Substitutions in a minibinder against an archaeal JAB domain-containing protein

Target, a JAB domain-containing protein from Archaea: MRRREVVVNRSVIRSILDYAKACHPKEGILLLKGSLSKNRITVNEVEIPPLAVHGFGFSNFPLHMLPLDFSVVGTAHSHPSGVLRPSITDLNKFYGRIMIIAAYPYRSEENVAVFDREGRLIEYEVVSDV

Starting binder: SRAEQQAYLIRLKRRLVRQHGPEEGFRRFQEEAARNPDLADILVDHGYMTEDEAEEYAREAAQ

In silico complex, binder last:
């Protein structure tokens, strides 16, 4: 797997935390939008997946049914349990290049972590929206 | 061009899913893309296929 620097806009972190709070106590799921280069994954926007409005949570969301969109770089989902680590089920539903988890109480960046396809914690930078 | 290749992949996946349903259509999409190394690389780069899956599909196509 190629090593890439992960850079996330502050507005994306805020949107993930706000969305998780709004969905609580249910799981929320978002698509992460941005770009992929040889050395960098940039995350600059979130998108509510079309089927999320029908009550689908991350664990039962049919990610393979989504239209192909090369601006999607990964997913974010919330853990009402407060566990800031992916489950085996989360890894089986891995989509894109990164998985961001936001854990209850969804207060700040300390409740957010980024993981690769194998469930390993990835370092990332939070930057101003520009 | 890469943009043309990405547009082709979008149309290909849409067609195969329409013809065969979402699960079988996606599998056939990956299999077809893997016949062309440049298309396979795009899917692997974006996480739509693993390197192992690409190798397996390419091996099957050679049979």
């Amino acid at each position: 797997m190629r090593r890439r620097e992960v850079v996330v806009n502050r507005s994306v972190i805020r949107s993930i935390l706000d969305y998780a709070k709004a969905c609580h106590p249910k799981e929320g799921i978002l698509l992460l939008k941005g770009s992929l280069s040889k050395n960098r994954i940039t995350v600059n926007e979130v998108e509510i997946p079309p089927l999320a409005v029908h009550g689908f949570g991350f664990s039962n969301f049919p990610l393979h049914m989504l239209p192909l969109d090369f601006s999607v770089v990964g997913t974010a989902h919330s853990h009402p349990s407060g566990v800031l680590r992916p489950s085996i089920t989360d890894l089986n539903k891995f989509y894109g290049r990164i998985m961001i988890i936001a854990a209850y109480p969804y207060r700040s960046e300390e409740n957010v972590a980024v993981f690769d396809r194998e469930g390993r914690l990835i370092e990332y930078e939070v930057v101003s929206d520009v | 061009s890469r943009a043309e290749q990405q547009a082709y992949l979008i149309r290909l996946k849409r067609r195969l899913v329409r013809q065969h349903g979402p699960e079988e259509g996606f599998r056939r999409f990956q299999e077809e893309a893997a016949r062309n190394p440049d298309l396979a690389d795009i899917l692997v780069d974006h996480g739509y296929m693993t390197e192992d899956e690409a190798e397996e599909y390419a091996r099957e196509a050679a049979q």

All structures and binding changes described here are computed predictions, with no measurement at the bench.

Step 1. The binder receives p.Lys13His in helix 1, and predicted affinity increases over the starting design. Lys13 hydrogen-bonds to the target backbone at His64 and Leu66 and lies against target Leu68. His13 gives up those bonds and rests on target Pro67 and Leu68, suggesting that a compact ring suits this nonpolar stretch of loop. Elsewhere, binder Asp45 gains a salt bridge with target Arg4, and binder Tyr48 a hydrogen bond to target Tyr95. This design becomes the reference, the running best on which further substitutions are made.

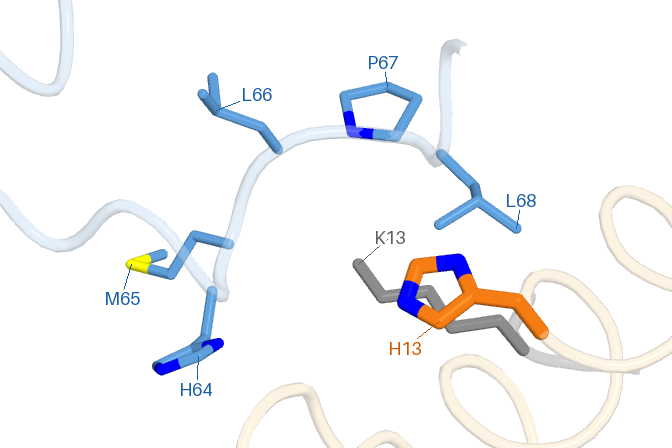
The p.Lys13His site, with the old side chain in gray, the new one in orange and target residues His64 to Leu68 in blue. Throughout, dashed lines are the polar contacts of just the one model drawn; the description keeps to bonds found in a majority of the models.

Step 2. With p.Gln6Met and p.Leu9Asn, both in helix 1, the design ranks worse than the reference. Both binder positions touch target Phe70 before and after, so the contacts alone do not explain the drop. A polar asparagine is plausibly a poorer neighbor for a phenyl ring than leucine, but its effect cannot be separated from that of the methionine. Neither is kept.

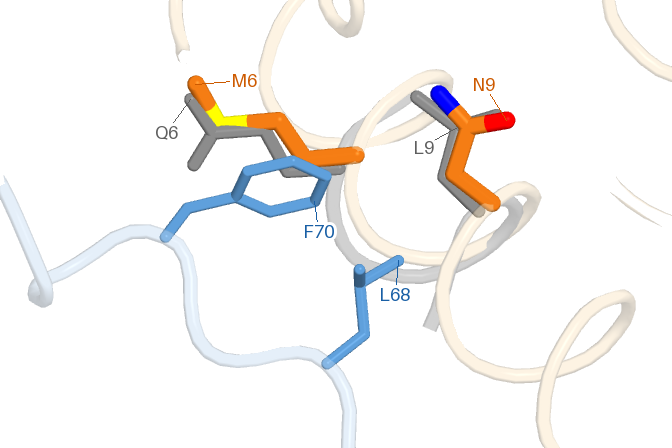
Substitutions p.Gln6Met and p.Leu9Asn with target Leu68 and Phe70.

Step 3. Combining p.Gln6Val in helix 1 with p.Leu43Asn in helix 3 sends computed binding sharply down. Val6 still meets target Phe70, whereas Asn43 only grazes the ring that Leu43 sits against. The wider interface shifts: the binder gains contacts with target Arg2, Leu36 and Leu63, but its Ile10 leaves target Leu68, its Pro22 leaves target Met65, and its Asp45 loses a backbone hydrogen bond to target Arg97. Reduced nonpolar cover for Phe70 is a likely cause. The reference stands.

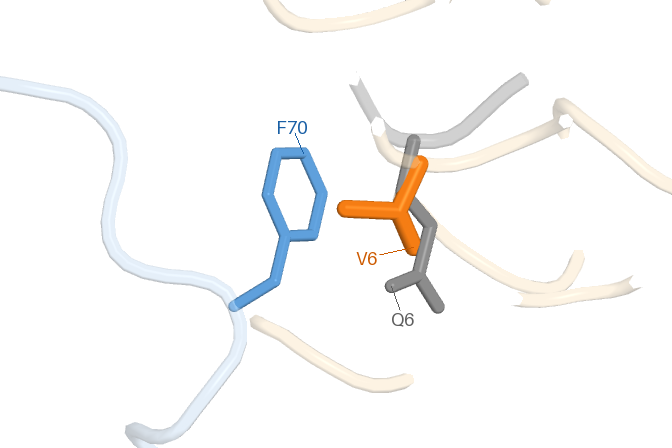
Substitution p.Gln6Val beside target Phe70.

Step 4. The pair p.His13Asn and p.Val44Leu leaves predicted affinity about the same. Asn13 holds target Leu68 but not Pro67, and binder position 44, in helix 3, only brushes target Arg97 with either side chain. Binder Gly47 also loses its backbone hydrogen bond to target Arg117. Neither lost contact appears essential here, and the gain in step 1 may owe as much to removing lysine as to adding a ring. The reference is unchanged.

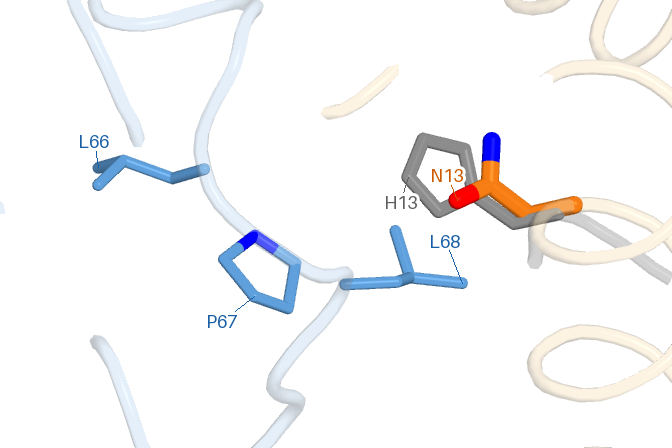
Substitution p.His13Asn with target Leu66, Pro67 and Leu68.

Step 5. Introducing p.Phe26Met in helix 2 and p.Tyr48Phe in the loop after helix 3 gives a better predicted binder. Met26 has less contact with target His64 than Phe26 does. Phe48, lacking the hydroxyl, forfeits hydrogen bonds to target Tyr95 and the Asp69 backbone, yet nestles among target Leu68, Asp69, Phe70 and Tyr95. Nearby, binder Asp45 gains a salt bridge with target Arg97, and the backbones of binder Gly47 and target Gly96 form a hydrogen bond. The plain ring may let the loop seat more closely, although neither substitution is tested alone. Both enter the reference.

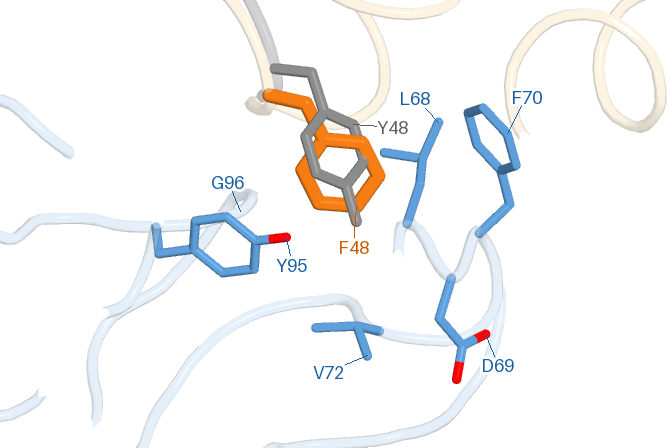
Substitution p.Tyr48Phe among target Leu68, Asp69, Phe70, Val72, Tyr95 and Gly96.

Step 6. After p.Phe29Leu in helix 2 and p.His46Arg in helix 3, predicted affinity decreases. Leu29 scarcely reaches target Leu68, which the larger Phe29 covers. Arg46 preserves the histidine's contacts with target Leu36 and Phe70 and adds a hydrogen bond to the Phe70 backbone, while binder Asp45 picks up a salt bridge with target Arg2. However, binder Leu43 parts from target Phe70, and binder Phe48 from target Asp69. The new polar bonds apparently do not repay the lost packing, and the pair is dropped.

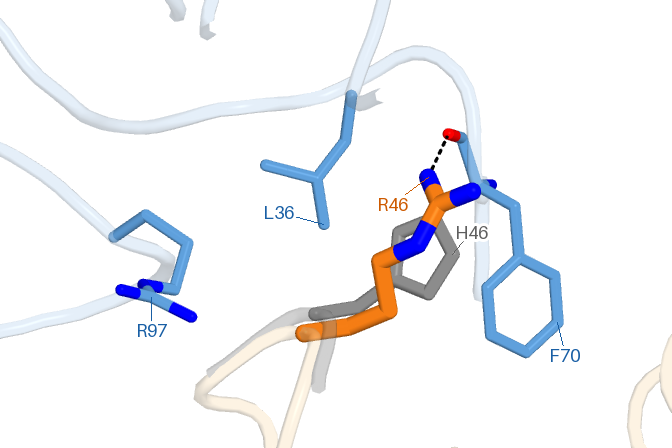
Substitution p.His46Arg with target Leu36, Phe70 and Arg97.

Step 7. A design carrying p.Leu43Phe and p.Gly47Met ranks far worse. In the reference, Leu43 leans on target Phe70, and the backbone of loop residue Gly47 bonds to target Gly96 and Arg117. The variant cannot be placed reliably on the target, so its contacts are unknown. Phenylalanine may crowd Phe70, or the loop may need a backbone shape that glycine adopts most easily. The reference retains Leu43 and Gly47.

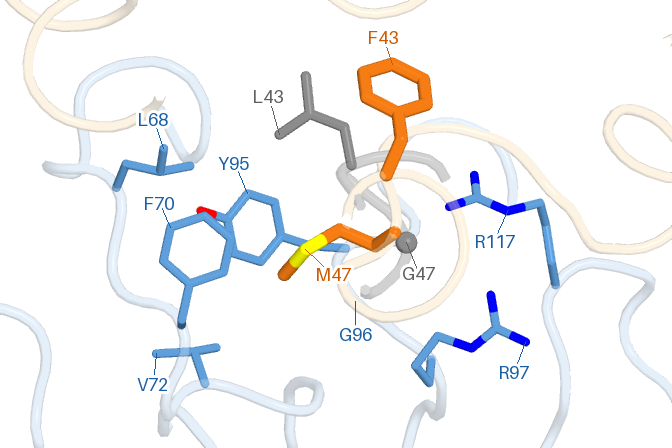
Substitutions p.Leu43Phe and p.Gly47Met, with target residues including Phe70, Gly96 and Arg117.

Step 8. On its own, p.Arg35Lys in helix 2 leaves computed binding essentially level. Neither side chain has a persistent contact with the target, and both are positively charged, so a neutral result is chemically reasonable. The substitution is not carried forward.

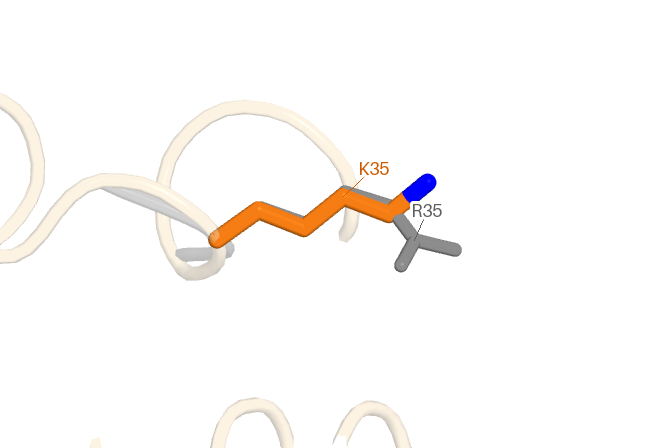
Substitution p.Arg35Lys, with no target residue near enough to draw.

Step 9. Together, p.His13Ile and p.Phe29Val make a much poorer predicted binder. Both original residues contact target Leu68, and His13 also touches target Pro67. No dependable arrangement of the complex emerges for comparison. Isoleucine and valine branch close to the backbone and are less favorable in helices than leucine, and valine has little of phenylalanine's reach, so either helix stability or the cover over Leu68 could suffer. Both are discarded.

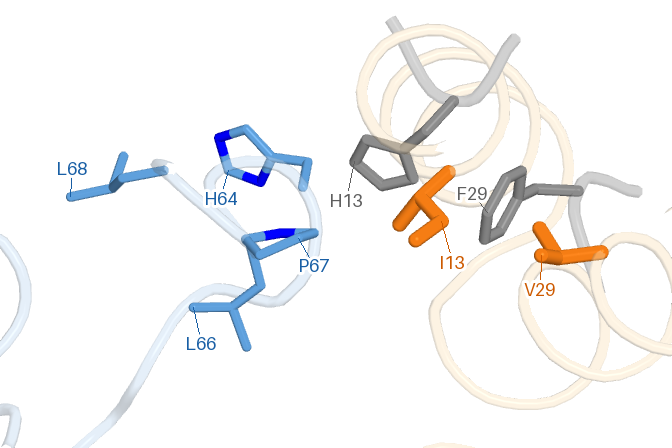
Substitutions p.His13Ile and p.Phe29Val with target His64, Leu66, Pro67 and Leu68.

Step 10. With p.Ile10Val in helix 1, the design ranks about level with the reference. Valine is one carbon smaller but reaches the same target residues, Leu68 and Phe70. The position seems to tolerate a small loss of volume when its nonpolar character is preserved. Ile10 stays in the reference.

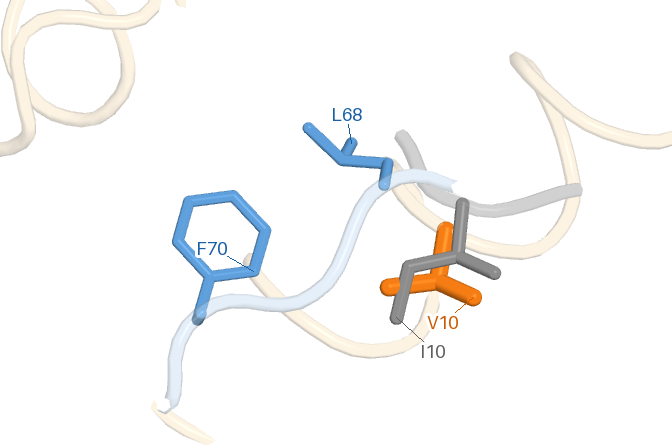
Substitution p.Ile10Val next to target Leu68 and Phe70.

Step 11. Helix 2 takes p.Met26Trp and p.Glu31Gln, and computed binding goes up. Where Met26 only skims target His64, the broad indole of Trp26 lies against it. Binder position 31 has no lasting target contact as either glutamate or glutamine. The added ring contact is the more visible explanation, though removal of a negative charge may also contribute. The design becomes the reference with both substitutions.

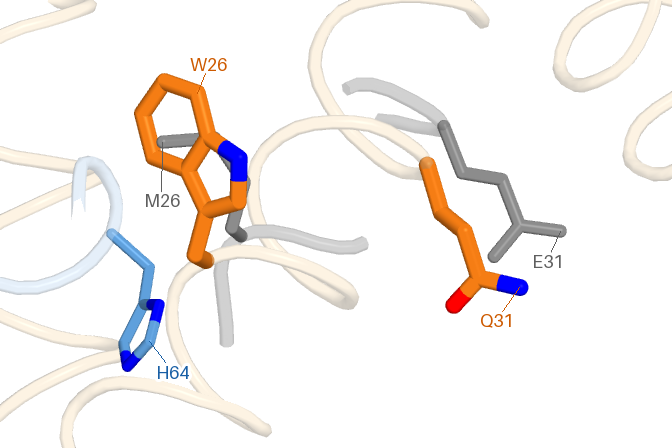
Substitutions p.Met26Trp and p.Glu31Gln with target His64.

Step 12. When p.Leu9Asn is paired with p.Leu43Ile, predicted affinity decreases steeply. Both positions remain against target Phe70, and binder Phe48 even gains a contact with target Val72, so the pattern of contacts does not account for the loss. Asn9 again puts an amide beside the ring, as in step 2, and isoleucine may fit it less well than leucine despite being the same size. The reference keeps both leucines.

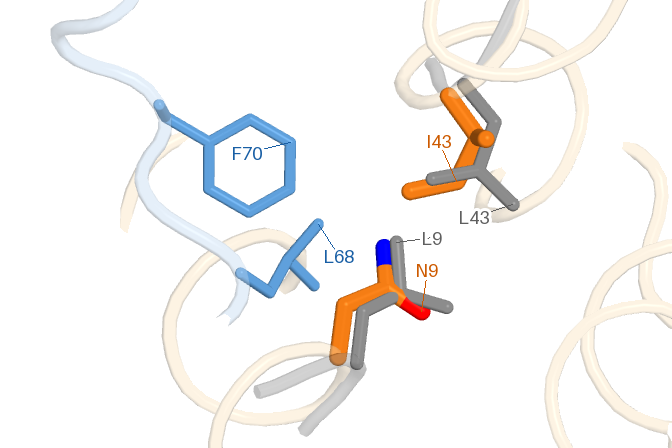
Substitutions p.Leu9Asn and p.Leu43Ile near target Leu68 and Phe70.

Step 13. Pairing p.Leu43Ile with p.Gly47Tyr yields a far poorer predicted binder. Its position on the target is too uncertain to tell what becomes of the Leu43 contact with target Phe70, or of the Gly47 bonds to target Gly96 and Arg117. As in step 7, a bulky residue replaces glycine and could distort the loop. Ile43 is also present in the large loss of step 12, however, so either substitution may be responsible. Neither is adopted.

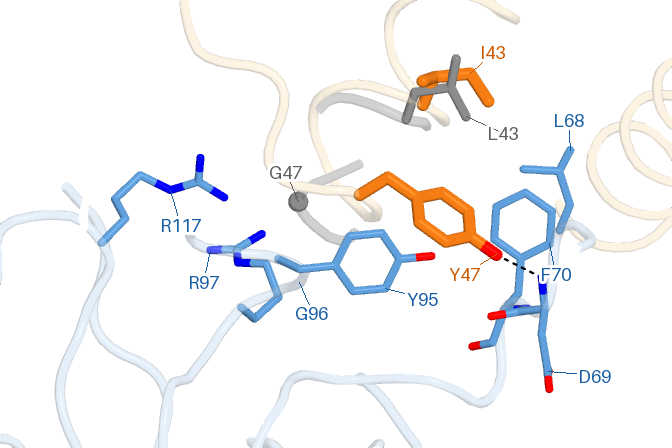
Substitutions p.Leu43Ile and p.Gly47Tyr, with target residues including Phe70, Tyr95, Gly96 and Arg117.

Step 14. The substitutions are p.Leu9Phe in helix 1 and p.Glu23Asp in helix 2, and computed binding goes down markedly. Phe9 loses the leucine's contact with target Phe70 and makes only a glancing one with target Leu68. Asp23 stays against target His64, as Glu23 does, and adds a hydrogen bond to it, while binder His13 slips off target Pro67. The rigid ring at position 9 may fit poorly beside Phe70, at a cost the new bond cannot offset. The reference holds.

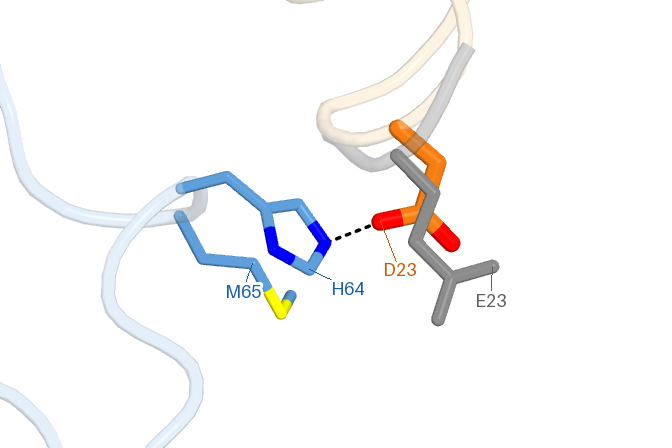
Substitution p.Glu23Asp with target His64 and Met65.

Step 15. With p.His46Glu and p.Phe48Asn, the design ranks much worse. Glu46 keeps target Phe70 but loses target Leu36. The small, polar Asn48 hardly reaches target Leu68, Phe70 and Tyr95, all of which the Phe48 ring engages, and no longer meets target Asp69. The salt bridge from binder Asp45 to target Arg97 also disappears. Leaving this largely nonpolar patch underfilled probably matters, though the glutamate may share the blame. The pair is set aside.

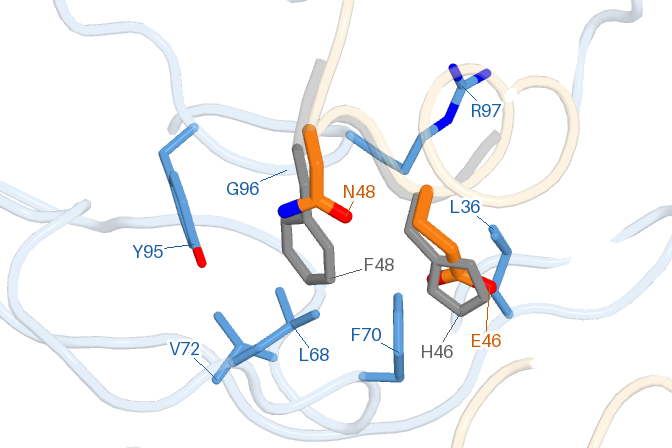
Substitutions p.His46Glu and p.Phe48Asn, with target residues including Leu36, Leu68, Phe70 and Tyr95.

Step 16. Placing p.Gln6Trp in helix 1 produces no appreciable change in predicted affinity. Tryptophan touches target Phe70, as glutamine does. Elsewhere, binder His13, Glu23 and Trp26 gain hydrogen bonds to target His64, while His13 leaves target Pro67 and binder Asp45 loses its salt bridges with target Arg4 and Arg97. These gains and losses may roughly cancel. Gln6 is retained.

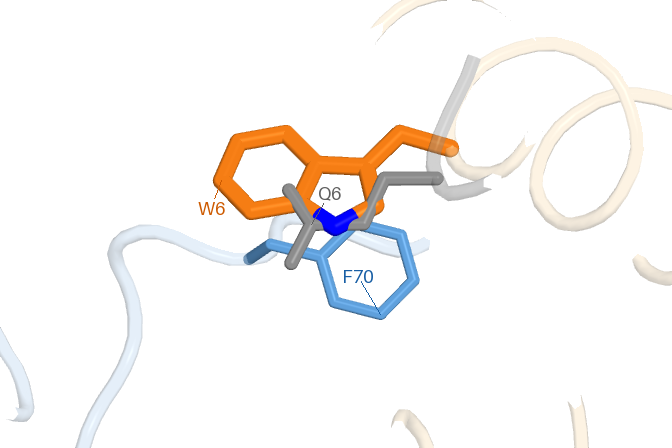
Substitution p.Gln6Trp beside target Phe70.

The best design overall is the reference from step 11, a far better predicted binder than the starting design, with a confidently modelled interface. Relative to the start, it carries p.Lys13His, p.Phe26Trp, p.Glu31Gln and p.Tyr48Phe.

Final binder: SRAEQQAYLIRLHRRLVRQHGPEEGWRRFQQEAARNPDLADILVDHGFMTEDEAEEYAREAAQ

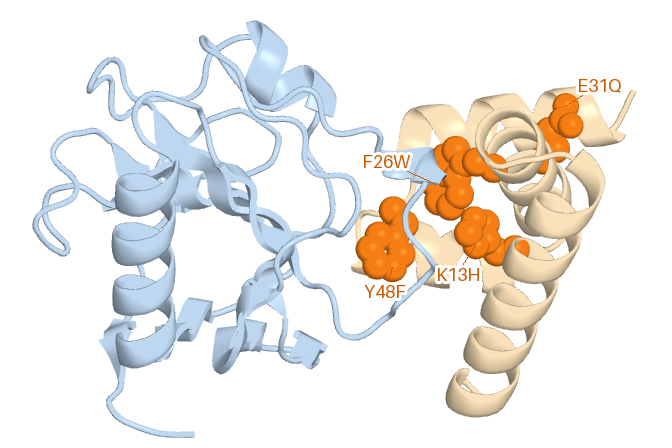
The final complex, with the target in pale blue, the binder in pale orange and the side chains that differ from the start as orange spheres.

Against this target, the predictions favor a close-fitting, mostly nonpolar surface around the target's loop residues Leu68 and Phe70. Binder Leu9, Ile10, Ile42, Leu43, His46 and Phe48 surround Phe70, while Ile10, His13, Phe29 and Phe48 cover Leu68. The preferred side chains are leucine at binder positions 9 and 43, phenylalanine at 29 and 48, a compact residue such as histidine at 13, and probably a large aromatic at 26, facing target His64. Beside this core, the favored design has an acidic Asp45 pairing with target Arg4 and Arg97, and Gly47 making backbone bonds to target Gly96 and Arg117. The binder tolerates tryptophan at 6, valine at 10 and lysine at 35, without predicted gain.

The predictions argue against polar or differently shaped replacements for binder Leu9 and Leu43, smaller residues at 29 and 48, and bulk at 47, although each warning rests on paired substitutions. Extra hydrogen bonds and salt bridges do not rescue computed binding in the designs that give up packing around target Leu68 and Phe70.